A minibinder for a Streptomyces PIN domain protein

The target was a PIN domain-containing protein from Streptomyces.

Target sequence: MADTSAVLAGYHQADPDHKAARDVLDAAPTLIMSPLVLAELDHLGRERMGYRTAMSMLDELQQKMAQGRLVVPELTSLDIERAQKIRKHYADLMLDLADATTVVLSATWQTTYVFTLDKRDFLALRPLGPHNSHFTLLPVGIRARTPSTQRQPRRPRRPRR

Starting binder sequence: QYREYVADVPKAKYKNDPIALGYLLLAQSEVLAEILGIASVDDLIAALENDDDLDFDVTFEYDDGEELTLAEVKKYLKIVANQ

This is the structural model for those sequences.
Amino acid sequence: MADTSAVLAGYHQADPDHKAARDVLDAAPTLIMSPLVLAELDHLGRERMGYRTAMSMLDELQQKMAQGRLVVPELTSLDIERAQKIRKHYADLMLDLADATTVVLSATWQTTYVFTLDKRDFLALRPLGPHNSHFTLLPVGIRARTPSTQRQPRRPRRPRR
Amino acid sequence: QYREYVADVPKAKYKNDPIALGYLLLAQSEVLAEILGIASVDDLIAALENDDDLDFDVTFEYDDGEELTLAEVKKYLKIVANQ
């Protein structure tokens, strides 16, 4: 799933995460993106990079869609209902609708990978479905892990007897 | 309360490129330090080495499940510190 923060970094050369985000954009065979994320990219792109750069970004995203490398699925009434349930369940995160629809669509498209720089939110969010699932963040490759039913300190790498 | 994180390493890409591996581990450690509220990567690694009192744990592993030890992580971080 592609999130606004990481996609925008891949088009903003001055962003500290530009190279890592660009590598994911260039290498990913297929990215899935909420239509709300696409709208945010246009708005924030114009605001942060200027109109011409934002237009060029959207042209490239459209070319990726034409090539089958980016999918922008429709959102149904049921998808919005599920998104609102997520926002209420995680009220302390103050999620916007774009974030919540990313979680909904991740279940529909059967992926737990999220291309995002919003590390805290997507590490706290759980994928829809079975327990013990967590999102894996790209480009950095970090995920949370559900602790077992017992306290699980790190296995010692210090010398043992 | 008790938080666990995994840093995943693509083995095929990195196992024979210690400089690239070092930069990946540095980037992963910087993100983890930020998430955990730790001032630096060095402080994060030192905290993990003294793990008796931690309310968190971090595991570095290849995508085949093989763990990188903290000693290995420190080795690769030192390689890129000297670049």
């Amino acid at each position: 799933m592609a999130d606004t923060s990481a996609v925008l970094a891949g088009y903003h050369q001055a962003d500290p995460d530009h190279k890592a985000a660009r590598d994911v954009l260039d290498a990913a065979p297929t990215l899935i993106m909420s239509p709300l994320v696409l709208a945010e990219l246009d708005h924030l792109g114009r605001e942060r990079m200027g109109y011409r750069t934002a237009m060029s970004m959207l042209d490239e995203l459209q070319q990726k869609m034409a090539q089958g490398r980016l999918v922008v699925p429709e959102l149904t009434s049921l998808d919005i209902e599920r998104a609102q349930k997520i926002r209420k369940h995680y009220a302390d995160l103050m999620l916007d609708l774009a974030d919540a629809t990313t979680v909904v669509l991740s279940a529909t498209w059967q992926t737990t990978y999220v291309f995002t720089l919003d590390k805290r939110d997507f590490l706290a969010l759980r994928p829809l479905g079975p327990h013990n699932s967590h999102f894996t963040l790209l480009p950095v490759g970090i995920r949370a892990r559900t602790p077992s039913t017992q306290r699980q300190p790190r296995r010692p790498r210090r010398p043992r007897r | 309360q008790y938080r666990e994180y995994v840093a995943d390493v693509p083995k095929a890409k990195y196992k024979n490129d210690p400089i690239a591996l070092g930069y990946l581990l540095l980037a992963q450690s910087e993100v983890l330090a930020e998430i955990l509220g730790i001032a630096s990567v060095d402080d994060l690694i030192a905290a993990l080495e003294n793990d008796d009192d931690l309310d968190f744990d971090v595991t570095f592993e290849y995508d085949d499940g093989e763990e990188l030890t903290l000693a290995e992580v420190k080795k690769y971080l030192k390689i890129v510190a000297n670049q």

All structures and binding outcomes described here were predicted by computation, and none was measured.

The first step introduced L32H+E61T+L68A into the starting binder and impaired predicted binding. Binder L32 had rested against target I142, and binder E61 had formed a salt bridge with target R143, while L68 had no lasting contact. The variant could not be placed reliably on the target. A polar histidine may have suited I142 poorly, but the three mutations could not be judged separately. The starting sequence remained the working design.

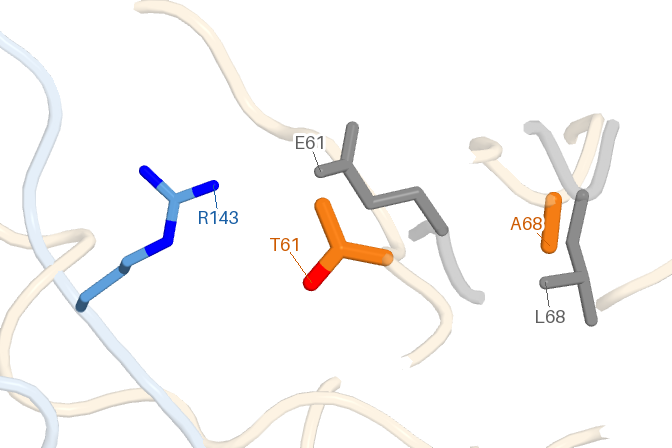
E61T and L68A are shown with target R143, with old side chains in gray, new ones in orange and target residues in blue. Each close-up shows one of several predicted models, with close polar atoms joined by dashes; the description keeps to bonds found in a majority of the models.

Y23K made predicted binding stronger. This position in the binder's second helix had no persistent contact with the target as either tyrosine or lysine. The binder settled into a different pose, but the contacts did not explain the gain. Y23K entered the working design.

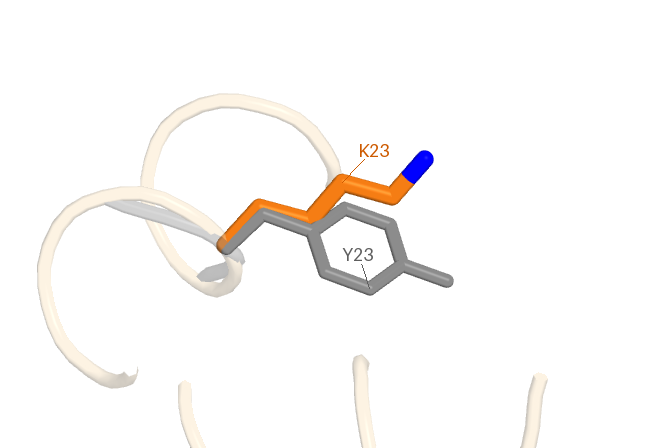
Y23K is shown on the binder, with no target residue near enough to be drawn.

E4Q+Y5H+I35V was expected to leave the binder holding the target far less tightly. In the binder's first strand, E4 had shared a backbone hydrogen bond with target R145 and lain against R145 and P147, while Y5 had touched target L123 and A144. Binder I35 had met L123 from the second helix. No dependable pose emerged. Altering both partners of L123 may have weakened a hydrophobic patch, although the lost charge at position 4 could also have mattered. The mutations were dropped.

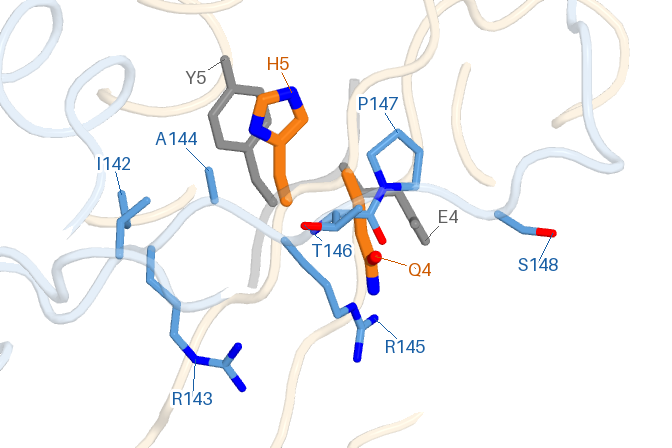
E4Q and Y5H are shown beside the target segment from I142 to S148.

According to the prediction, the E4F+Q28M+D51S variant bound far worse than the working design, and it was set aside. Binder Q28 had hydrogen-bonded to the backbone of target V140 and leaned on I142, whereas D51 had no regular partner. The variant's position on the target was uncertain. Methionine lacks glutamine's amide, and phenylalanine offers no charge to complement target R145, so either loss could have contributed.

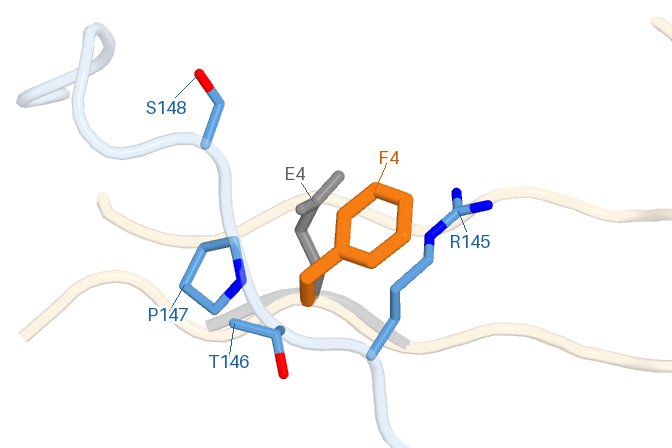
E4F is shown with target R145, T146, P147 and S148.

Swapped into the working design, V31A greatly boosted predicted binding. The valine, in the binder's second helix, had pressed against target K119 and I142. Alanine kept only the contact with K119, and the pose moved. Since a smaller side chain did better with fewer partners, the branched valine may have kept the helix from seating well. V31A was carried forward.

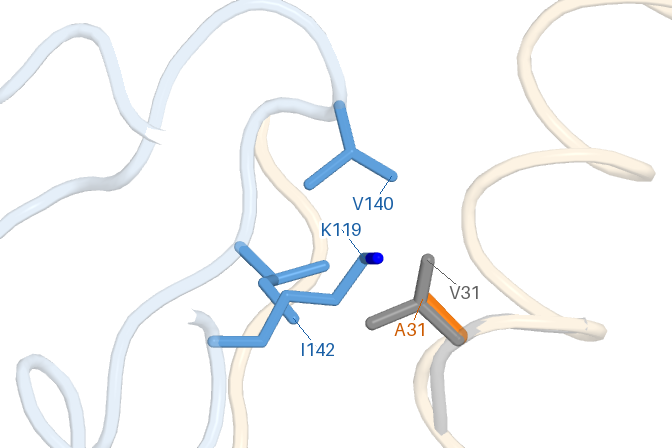
V31A is shown with target K119, V140 and I142.

Q28I made predicted binding much weaker. In the working design, the glutamine had hydrogen-bonded to the backbone at target V140 and G141 while lying against V140 and I142. With isoleucine, no reliable pose was found. Although the neighboring target side chains were hydrophobic, this site apparently called for glutamine's particular reach and polar tip. Q28 stayed.

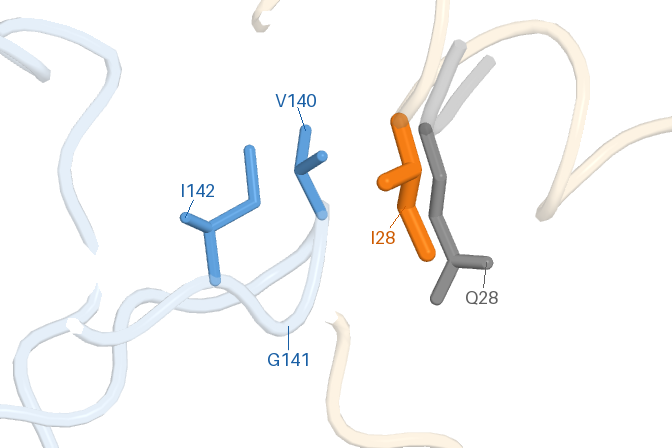
Q28I is shown with target V140, G141 and I142.

F56Y+E61L+K78A was expected to leave the binder holding the target more tightly. Binder positions 56 and 78 had no sustained target contact before or after. In the second strand, E61L gave up the salt bridge to target R143 and only grazed that arginine. The pose changed, and binder D8 now lay against R143. The E61 salt bridge was evidently dispensable, though the gain could not be assigned to one mutation. All three joined the working design.

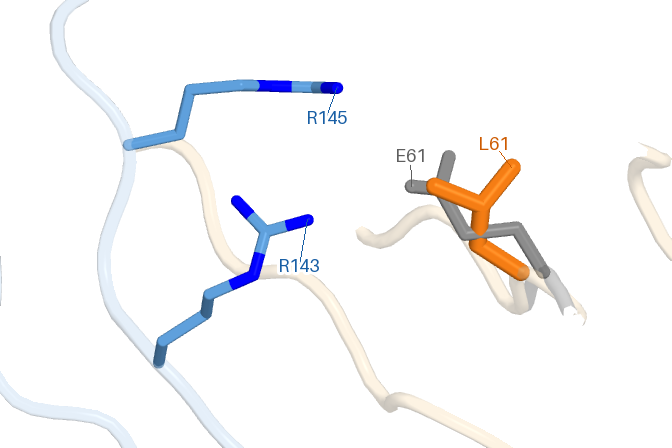
E61L is shown with target R143 and R145.

In the prediction, the D52S variant bound about as well as the working design. The aspartate, in a binder loop, had only brushed target R154 and R155, and serine similarly brushed R155 and P156. Such glancing contact with the arginine-rich tail seemed to make little use of the negative charge. D52S was not kept.

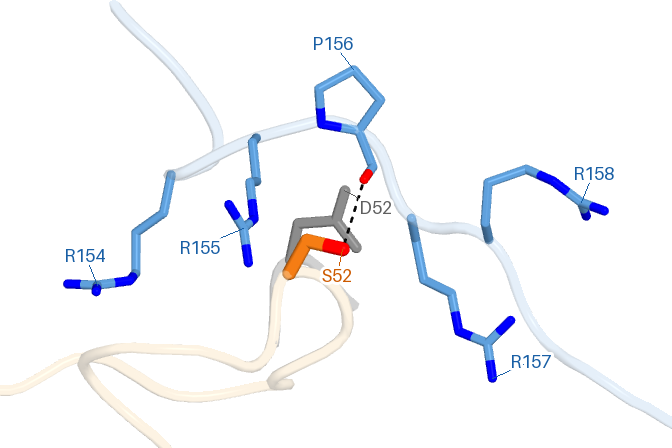
D52S is shown beside the target segment from R154 to R158.

Placed in the working design, A27L did not appreciably alter predicted binding. Alanine had scarcely reached target V140. Leucine made proper contact with it, but the neighboring binder residue Q28 stopped packing there. One contact appeared to have been traded for another, and the alanine was retained.

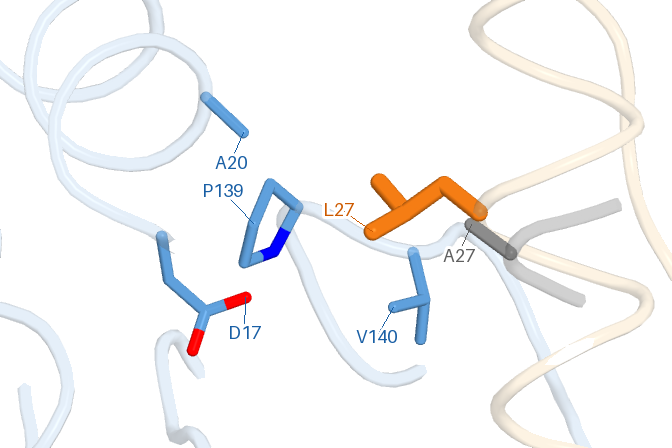
A27L is shown with target D17, A20, P139 and V140.

Q28K+S40D+L54E made predicted binding much weaker. Binder K28 preserved the hydrogen bond to the backbone of target V140 but lost glutamine's packing against V140 and I142. Loop positions 40 and 54 still had no stable target contact. In the altered pose, binder E34 gained a salt bridge to target K119 and binder I35 reached I142, while binder D8 no longer lay against R143. This suggested that a hydrogen bond alone was not enough at position 28, although the two new acidic residues may have shared responsibility. The set was discarded.

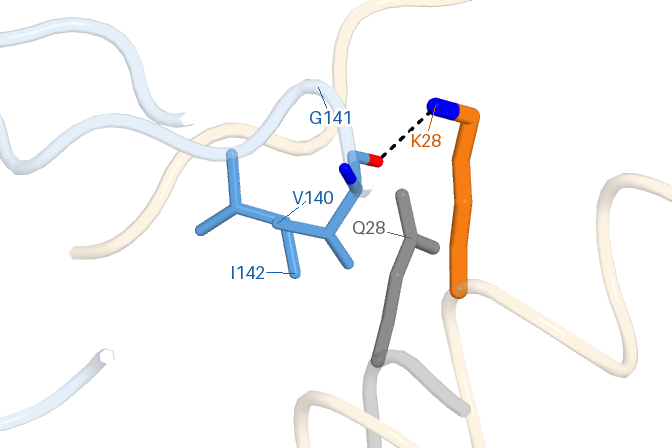
Q28K is shown with target V140, G141 and I142.

E4F+A31Y+L70V was expected to leave the binder holding the target far less tightly. Binder E4 had formed salt bridges with target R145 and R151, along with its backbone bond and packing, but phenylalanine held no target contact. Binder position 31 moved from target K119 to Y113, and position 70 remained uninvolved. The displaced binder also lost the contacts of its Y2, E34 and I35 with target P147, R120 and L123, respectively. A tyrosine too bulky for position 31 would fit the earlier benefit of alanine, but the loss of the acid was an equally plausible cause. None of these mutations was kept.

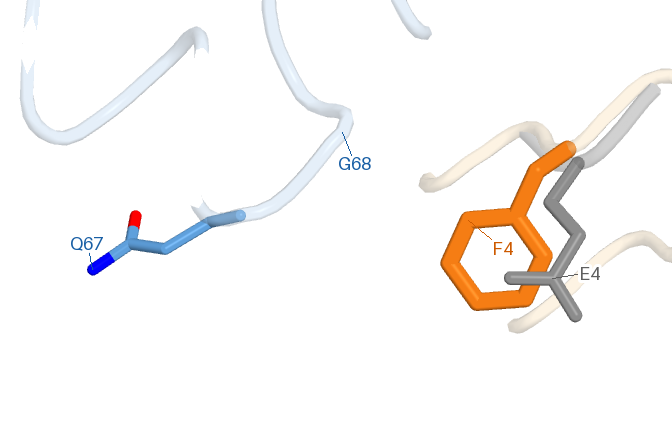
E4F is shown with target Q67 and G68.

According to the prediction, the E4R+L48I+L70A variant bound worse than the working design. Binder R4 kept the backbone bond to target R145 and the packing on R145 and P147, but both salt bridges disappeared and two positive charges now sat close together. The pose shifted, and binder Y2 came away from P147. Since positions 48 and 70 made no lasting target contact, charge reversal was the likeliest cause. The working design was unchanged.

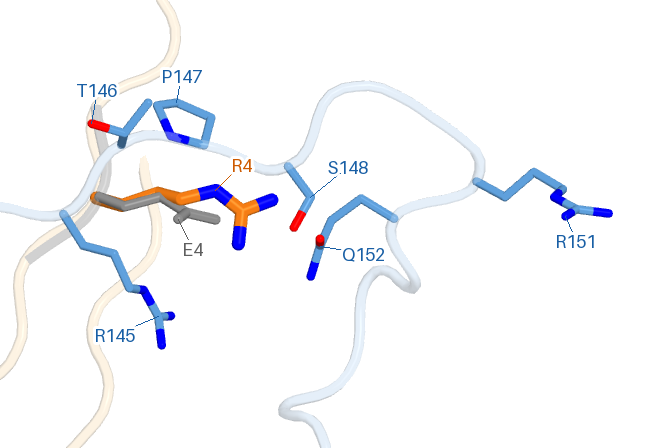
E4R is shown with target R145 to S148, R151 and Q152.

Introduced into the working design, E4Q+D8L+A71K severely impaired predicted binding. Binder D8 had made a backbone hydrogen bond to target G141 and a salt bridge to R143, and binder A71 had touched target R161. The variant had no trustworthy pose. The set removed both acids from the first strand and put a lysine near an arginine, all of which plausibly suited this basic surface poorly. It was rejected.

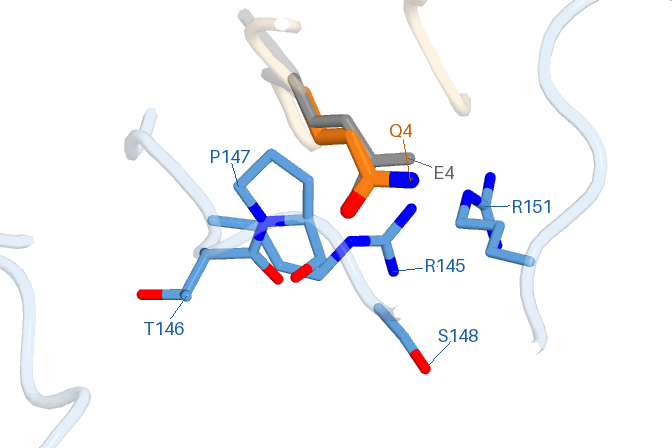
E4Q is shown with target R145 to S148 and R151.

E4D+A47G+L70A made predicted binding little different. The shorter aspartate kept the backbone bond, packing and salt bridge with target R145, but did not reach P147 or R151. Binder positions 47 and 70 had no regular target partners. Because L70A was tolerated here, the comparison with the E4R set strengthened the inference that charge mattered at position 4 more than length. These mutations were not adopted.

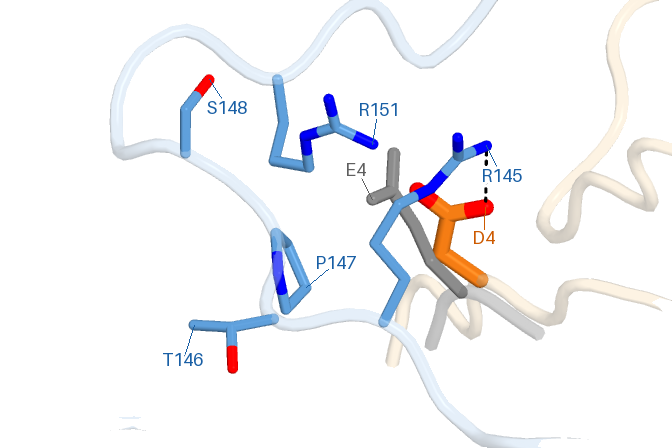
E4D is shown with target R145 to S148 and R151.

I35K+L54D+D57E was expected to leave the binder holding the target far less tightly. Binder I35 had nestled against target K119, R120 and L123, with a backbone hydrogen bond to R120. Lysine retained only the L123 contact, and binder E34 also lost its bond to R120 as the pose moved. Position 54 stayed out of contact, and position 57 merely skimmed the target's tail before and after. A positive charge beside K119 and R120 was a likely liability, though it was not tested alone. The set was dropped.

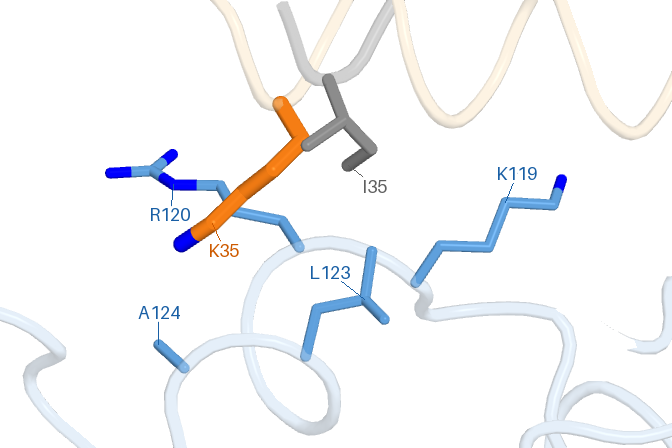
I35K is shown with target K119, R120, L123 and A124.

In the prediction, the V6K variant bound far worse than the working design. The valine, in the binder's first strand, had lain against both target R143 and R145. Lysine kept the backbone bond and packing with R143 but lost R145. In the changed pose, binder E4, E34 and T59 also lost contacts with target P147, R120 and R145, respectively. Valine favors strands and can rest on the hydrocarbon stems of arginines, whereas lysine was probably repelled by their charged ends. V6 was retained.

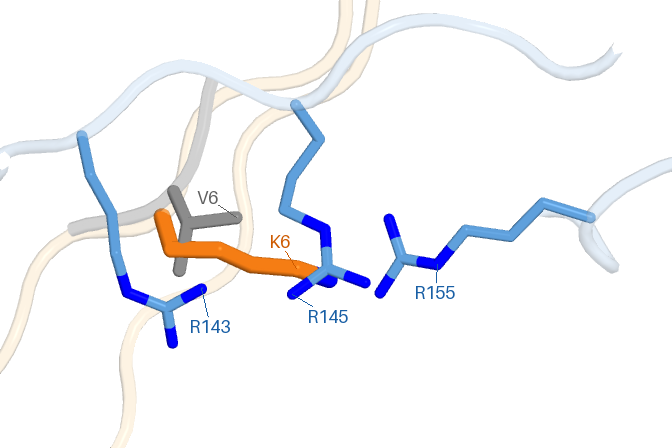
V6K is shown with target R143, R145 and R155.

The best design overall carried Y23K+V31A+F56Y+E61L+K78A. It was predicted to bind far better than the starting binder, with a confidently modelled interface.

Final binder sequence: QYREYVADVPKAKYKNDPIALGKLLLAQSEALAEILGIASVDDLIAALENDDDLDYDVTFLYDDGEELTLAEVKKYLAIVANQ

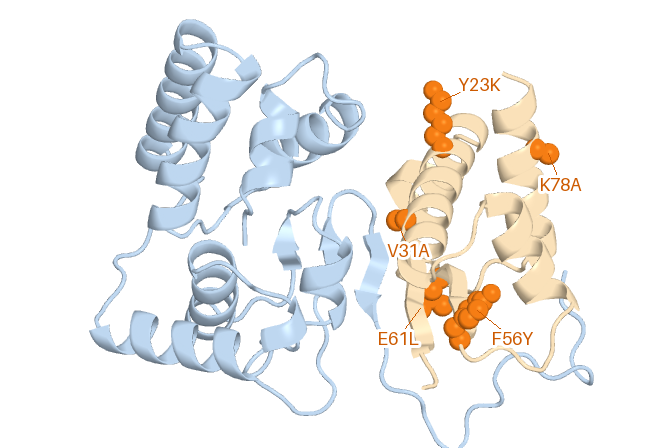
The final complex is shown with the target in pale blue, the binder in pale orange and the side chains that differ from the start as orange spheres.

The predictions favored a binder whose first strand paired with the target's backbone from G141 to R145. That strand did best with an acid at position 4 facing target R145 and a valine at position 6 against R143 and R145. The best design also kept binder D8 paired with R143 and binder Y5 against L123 and A144, though neither was tested alone. In the binder's second helix, the predictions favored glutamine at 28 for both hydrogen bonding and packing at target V140 and I142, and a small alanine at 31 beside K119. Hydrophobic residues at 32 and 35 covered target I142 and L123. Lysine at binder position 23 helped for reasons the contacts did not reveal, and the acids at 52 and 61 were dispensable. The changes to avoid were positive charge at binder positions 4, 6 and 35, bulk at 31 and replacement of Q28, with the evidence firmest for the single mutations at 6, 28 and 31.